Tuning a minibinder against Borrelia hermsii ribonuclease HII

The target is ribonuclease HII from Borrelia hermsii: MICGIDEVGRGCIFGPVLSAAVIFKGNPNFLNELDDSKKLKKAKREYLSSLILENSYYAFAEVSNETIDKINIHHASLLAMQIAYEKLDINCDLVLVDGKFIPKIKAKKIQAIIKGDSIINEIKAASIIAKVQRDKLMDEYNKIYPLYALNKNKGYPTKEHKEAIKKHGISNLHRRSFKFI

The starting minibinder is: MSELYEWLKEFVDEEGEELIDDLEADTEEGLKEVFDVLKDISLKELKEMGFTDEELYEKVMDKIAKEYLKKQ

A model of the two together, with the target as the first chain:
């Protein structure tokens, strides 16, 4: 079995970094549709996410803004990927991780794949479901923290987001270690 | 071309497409917003790796932004 892992939300100033780990069940027939994953529109991404979740073993992990502030975003991202894999509770022959750095994962073989979300179907799938999951989380937080336009900026440091911080202050989910300007 | 240019170009290529979609950036103004966000993110990551030459960063990033906007 091959596991693909990716994270989303690394560059945001609000909320957690989120990782997904994905193992396909059998040979899904939608894999060719993943080749355009970087350019997917919201509706197509949500459609593909549904197919991936129905045809895969998967897990998500979040590492909070508070932990990001304590250990920095680099280590928090690696930790999120580690926890997502551990939640699967499946021993994989090969683990493929997007990027340059390998998280602390106990597997027979693990590789970091530069631009893996453009090359490796399991990583493309992880990228898609992680993105959909984190966007949903930002929509939910927008209801609780309505002053920051989280449903539009997804937690990124847009001009509008930074102006809202100047007007209203930061929330308890903002990453205090990040520069807002 | 410098190692900074290659690193930033790969960063923009990888992160820029996702941000364009997330921020629904379909105008020149929207694409400029995307690049302002990319600057905030990439400079933070570079500083975490020990990078200190912010003048060079600005020159290289401005070049990449101009190249990217011409393609769009």

Every structure and every effect on binding described here comes from computer prediction, with nothing measured in the lab.

Problem: In the starting binder, our first reference, D13 grazes target K38, while E33 rests against target T158 and hydrogen-bonds to the backbone of K159. What does D13→R/E33→D do?

Solution: The variant ranks about the same, so the reference stays. R13 meets target K115, forms a salt bridge with D117 and hydrogen-bonds to S118, but the shorter D33 loses its contacts. Gains and losses may cancel.

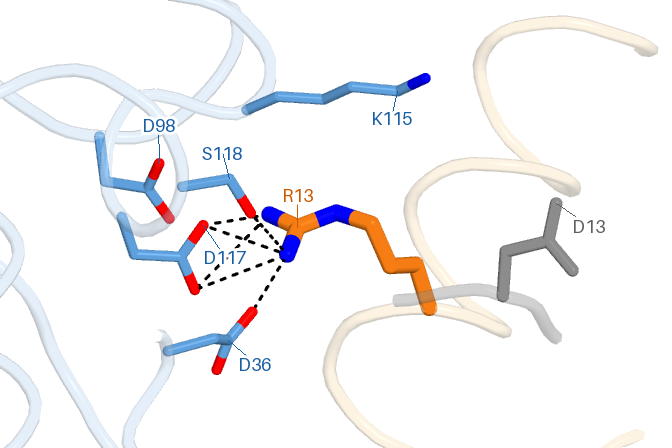
D13→R near target K115, D117 and S118, with the old side chain in gray, the new in orange and target residues in blue. Each close-up shows one of several predicted models, with close polar atoms joined by dashes; some don't hold up in repeat predictions, and the text doesn't count them.

Problem: Binder D21 forms a salt bridge with target R45, and binder K44 leans on target F178. How does D21→Q/K44→N fare?

Solution: It is expected to enhance affinity and becomes the reference. Q21 only skims the target's K38–K41 stretch and R45, while N44 lies against target F180. These contacts do not clearly explain the gain.

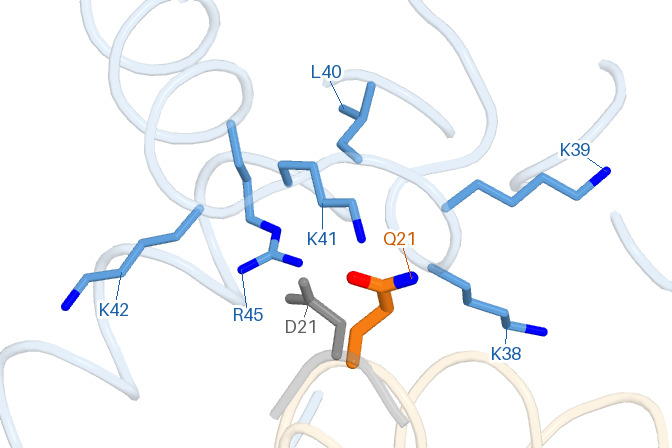
D21→Q beside target K38–K42 and R45.

Problem: Binder E45 makes a salt bridge with target R10, while binder K47 has no lasting target contact. What follows from E45→F/K47→L?

Solution: The variant ranks better, and both mutations are kept. F45 nestles against target R10, G11 and I73, while L47 finds no steady partner. The ring's broader contact plausibly outweighs the lost charge pair, though this variant cannot separate the two mutations.

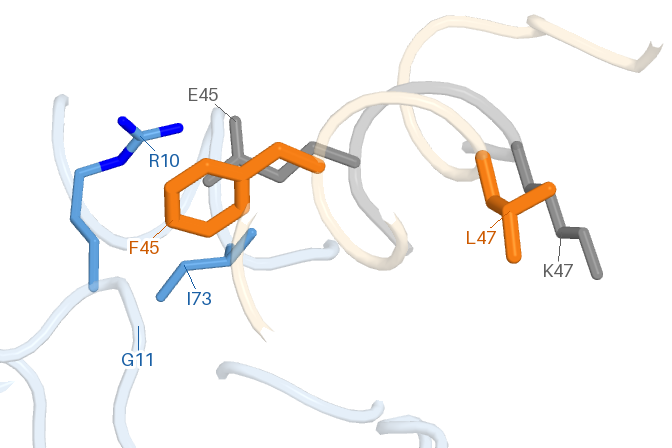
E45→F/K47→L with target R10, G11 and I73.

Problem: Binder E14 pairs with the positive charge of target K115, and binder L19 sits against target Y156. What about E14→M/L19→Q?

Solution: Predicted binding is far weaker, and the reference stands. The binder cannot be placed reliably, so its new contacts are unknown. Losing a salt bridge, making a nonpolar contact polar, or both could be responsible.

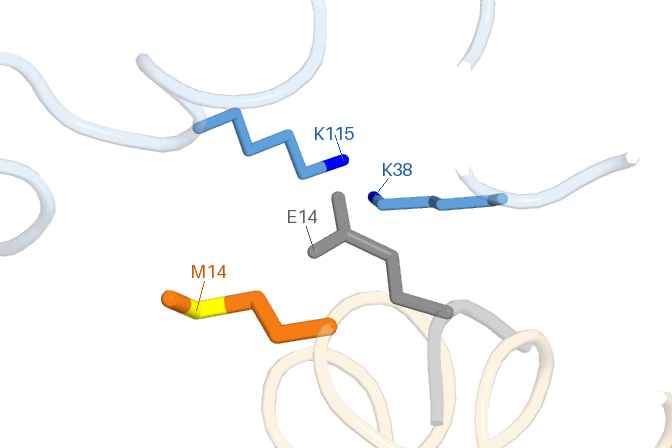
E14→M with target K38 and K115.

Problem: On the binder's second helix, V37 touches target Y156, P157 and T158. How does V37→S compare?

Solution: It ranks worse, so valine stays. Serine hydrogen-bonds to the backbone of target P157 but gives up the packing, suggesting that this patch prefers nonpolar bulk.

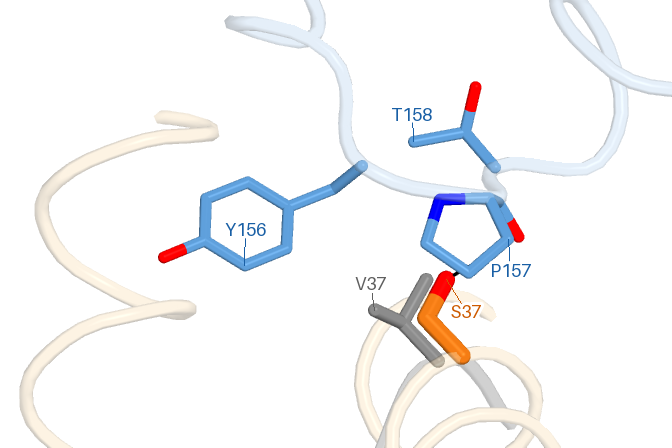
V37→S beside target Y156, P157 and T158.

Problem: Binder L19 contacts target Y156, and binder I41 fits against target G11, Y156 and P157. What is the effect of L19→I/I41→E?

Solution: The pair is expected to reduce affinity sharply and is dropped. I19 still reaches target Y156, but E41 retains only G11, and binder F45 loses target R10. Placing a charge on a largely nonpolar patch is the likelier cause, although neither mutation is tested alone.

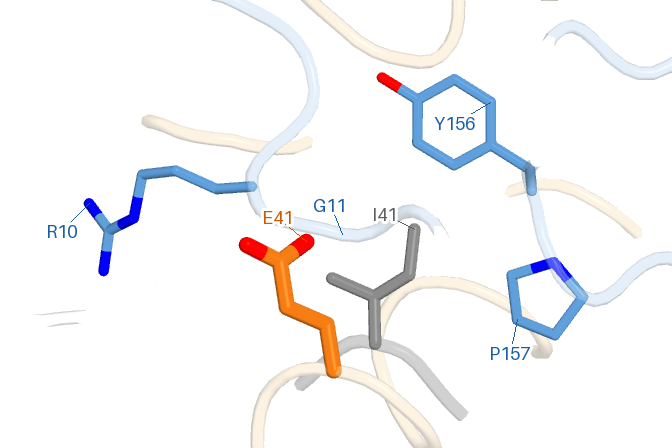
I41→E among target R10, G11, Y156 and P157.

Problem: Binder Q21 now rests on target K39, and binder L23 on target N153 and T158. Where does Q21→Y/L23→M land?

Solution: It ranks worse and is set aside. Y21 keeps the contact with target K39, whereas M23 has no stable hold on the target. The loss of leucine's packing may account for the decline.

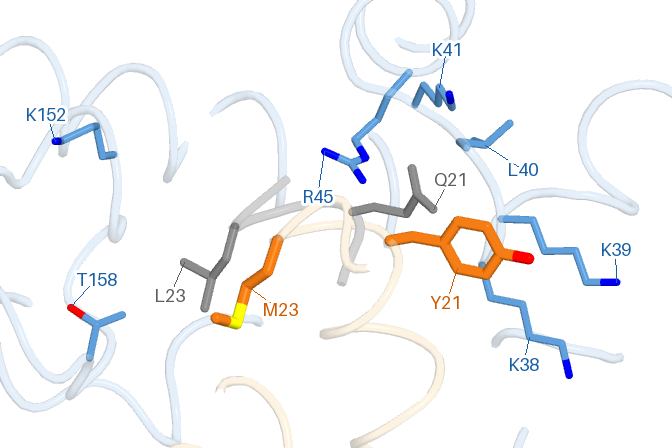
Q21→Y/L23→M with target K39, R45, K152 and T158.

Problem: Binder N44 touches target K179 and hydrogen-bonds to its backbone. What does lengthening it with N44→Q do?

Solution: This variant is predicted to bind more tightly and takes over as the reference. Q44 keeps the hydrogen bond and reaches target F178, while binder D40 picks up target F180. The extra methylene probably lets one side chain meet both backbone and aromatic ring.

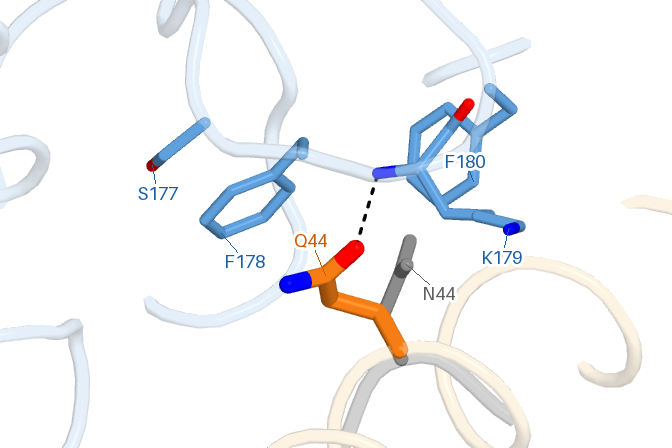
N44→Q alongside target S177, F178, K179 and F180.

Problem: Binder D40 forms a salt bridge with target K162 and touches F180, while binder F45 covers target R10, G11 and I73. What comes of D40→A/F45→E?

Solution: Affinity is expected to fall, so neither mutation is kept. A40 contacts target P157 and F180 but loses the salt bridge, and E45 pairs with target R10 but leaves G11 and I73. Either loss could matter.

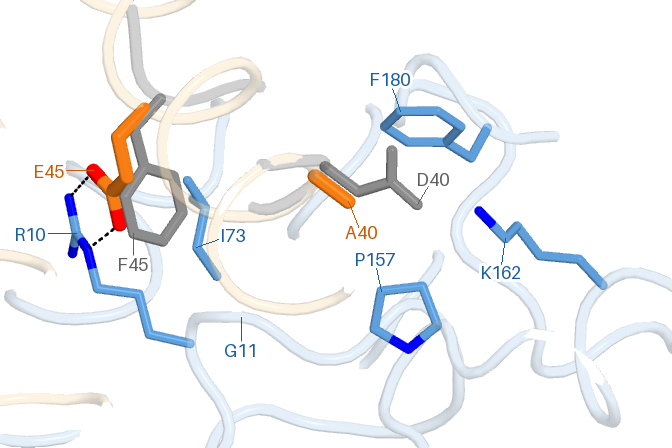
D40→A/F45→E with target R10, G11, I73, P157, K162 and F180.

Problem: What happens with F45→E alone, which removes the ring from target R10, G11 and I73?

Solution: This also ranks worse, and phenylalanine remains. Glutamate again forms a salt bridge with target R10, apparently too little to replace the ring's packing. Exposed charge pairs often yield little because water already solvates both partners well.

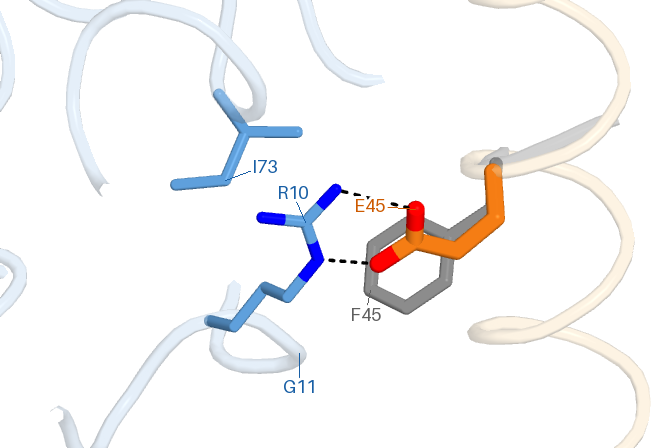
F45→E next to target R10, G11 and I73.

Problem: In the current reference, Q21 only brushes target K38 and K41, and F45 lies on target R10, G11 and I73. How does Q21→N/F45→D do?

Solution: It ranks far worse and is discarded. N21 stays at the fringe, D45 makes only a salt bridge to target R10, and binder I41 loses target P157. That fits a preference for a ring at position 45, though N21 may contribute.

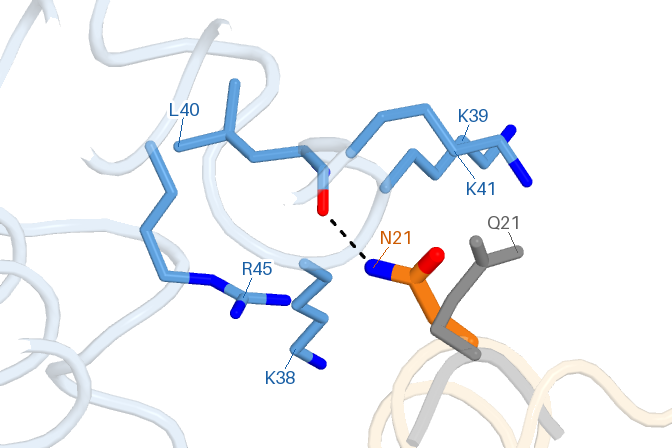
Q21→N near target K38–K41 and R45.

Problem: Y57 and V60, on the binder's third helix, make no persistent contact with the target. Does Y57→H/V60→I matter?

Solution: Tighter binding is predicted, making this the new reference. Neither new side chain engages the target, so contacts do not explain the result. An effect on the binder's own fold is possible.

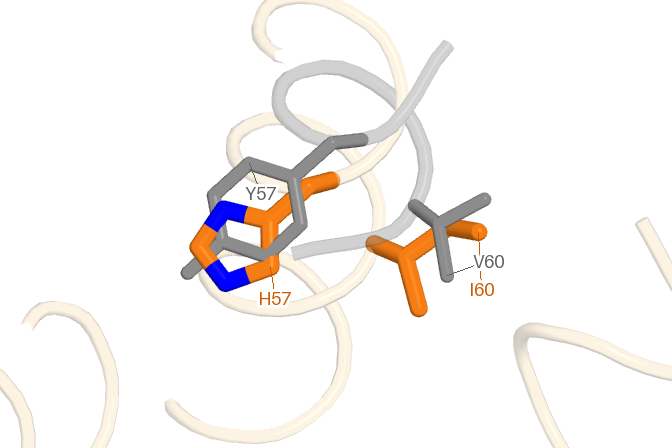
Y57→H/V60→I, with no target residue close enough to draw.

Problem: Binder E18 lightly touches target K38 and K131, and binder D40 pairs with target K162. What does E18→F/D40→N bring?

Solution: The variant is predicted to bind much more weakly, leaving the reference unchanged. F18 leans on target K131, while N40 contacts target P157 and F180 and hydrogen-bonds to the P157 backbone. Removing two negative charges near lysines may cost more than these contacts return.

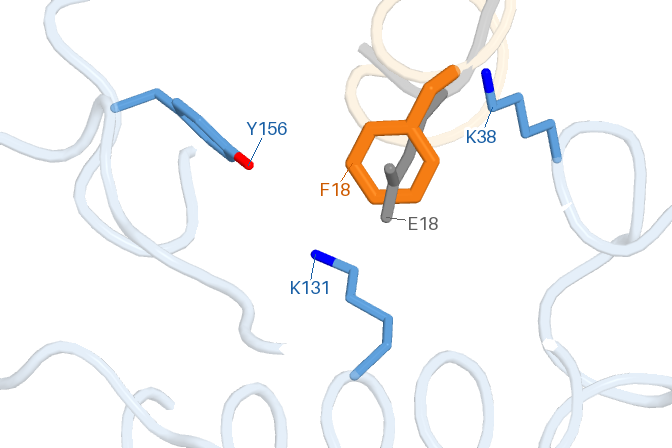
E18→F with target K38, K131 and Y156.

Problem: Binder Q21 lies against target K39, and binder V37 against target Y156, P157 and T158. What if both shrink, as Q21→A/V37→A?

Solution: The result ranks worse and is not retained. A21 merely grazes target K38, and A37 keeps only target P157. As with serine, lost packing at position 37 is a plausible reason, though A21 may share the blame.

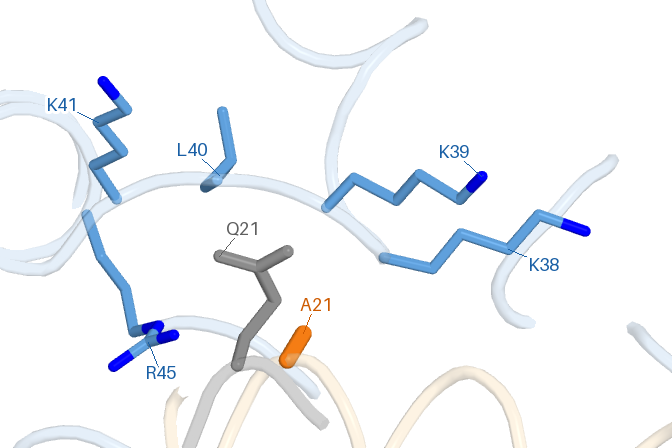
Q21→A beside target K38–K41 and R45.

Problem: Binder L19 touches target Y156, while binder L31 has no regular target partner. How does L19→V/L31→Y turn out?

Solution: It is expected to enhance affinity, and both mutations carry forward. V19 still meets target Y156, and Y31 stays off the interface. Binder D22 now rests on target Y156 and hydrogen-bonds to it, while binder E18 gains a salt bridge with target K131. The smaller valine may let the first helix settle differently, but Y31 could also act indirectly.

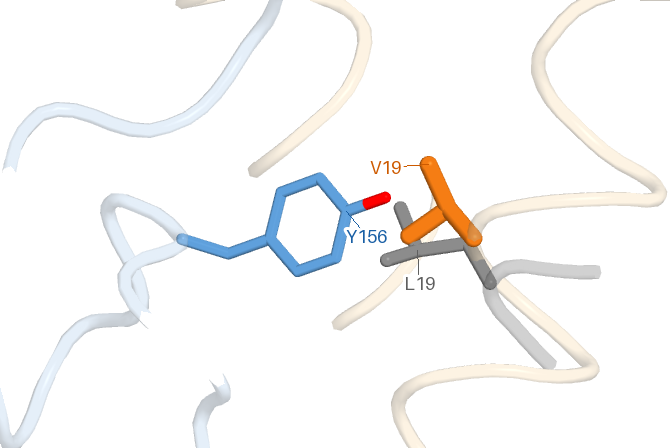
L19→V against target Y156.

Problem: Binder Q21 now touches target R45 and K131, hydrogen-bonding to K131 and the S37 backbone. Binder E48 contacts target N72 and hydrogen-bonds to the I73 backbone. What does Q21→K/E48→I change?

Solution: It ranks worse, so the reference holds. K21 bonds to the backbone of target S37 and K38 but leaves K131, as does the salt bridge from binder E18. I48 touches target N72 and I73 without the hydrogen bond. Lost polar contacts and added positive charge among lysines may both hurt.

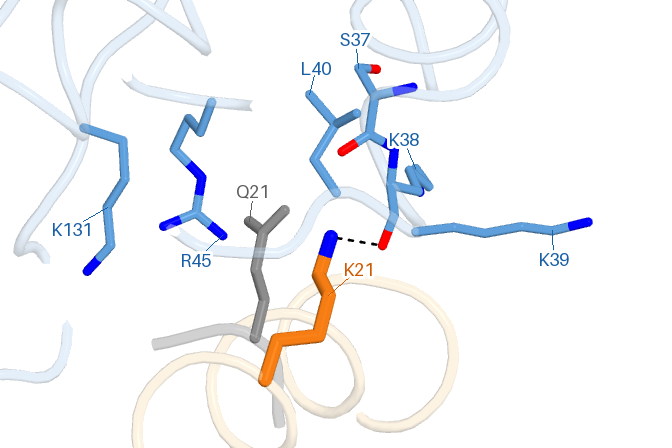
Q21→K among target S37, K38, K39, R45 and K131.

The best design overall carries L19→V/D21→Q/L31→Y/K44→Q/E45→F/K47→L/Y57→H/V60→I and ranks far better than the start, with a confidently predicted interface.

Its sequence is: MSELYEWLKEFVDEEGEEVIQDLEADTEEGYKEVFDVLKDISLQFLLEMGFTDEELHEKIMDKIAKEYLKKQ

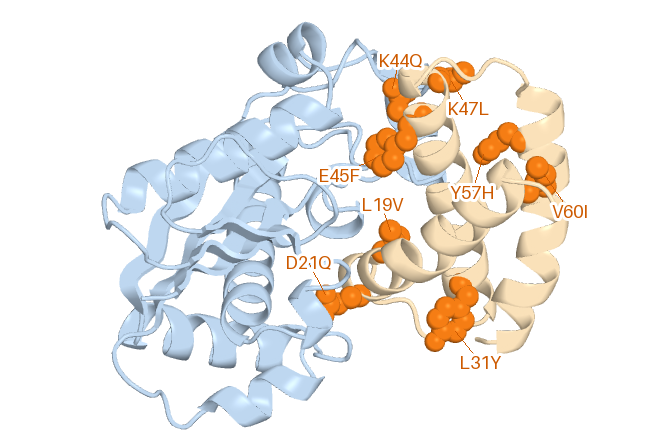
The final complex, with the target in pale blue, the binder in pale orange and mutated side chains as orange spheres.

For this target, the predictions favor a nonpolar center, with binder V19, L23, V37 and I41 gathered around the target's Y156–T158 loop. Single mutations give the clearest support for valine at binder position 37, glutamine at 44 to reach target F178 and the K179 backbone, and phenylalanine at 45 against target R10, G11 and I73.

Around that center, paired mutations more tentatively favor acidic side chains at binder positions 14, 18 and 40, near target K115, K131 and K162, along with a neutral glutamine at 21 and a hydrogen-bonding glutamate at 48. The predictions argue against shrinking position 37, placing an acid at 41 or 45, or giving up broad packing for a lone hydrogen bond or salt bridge.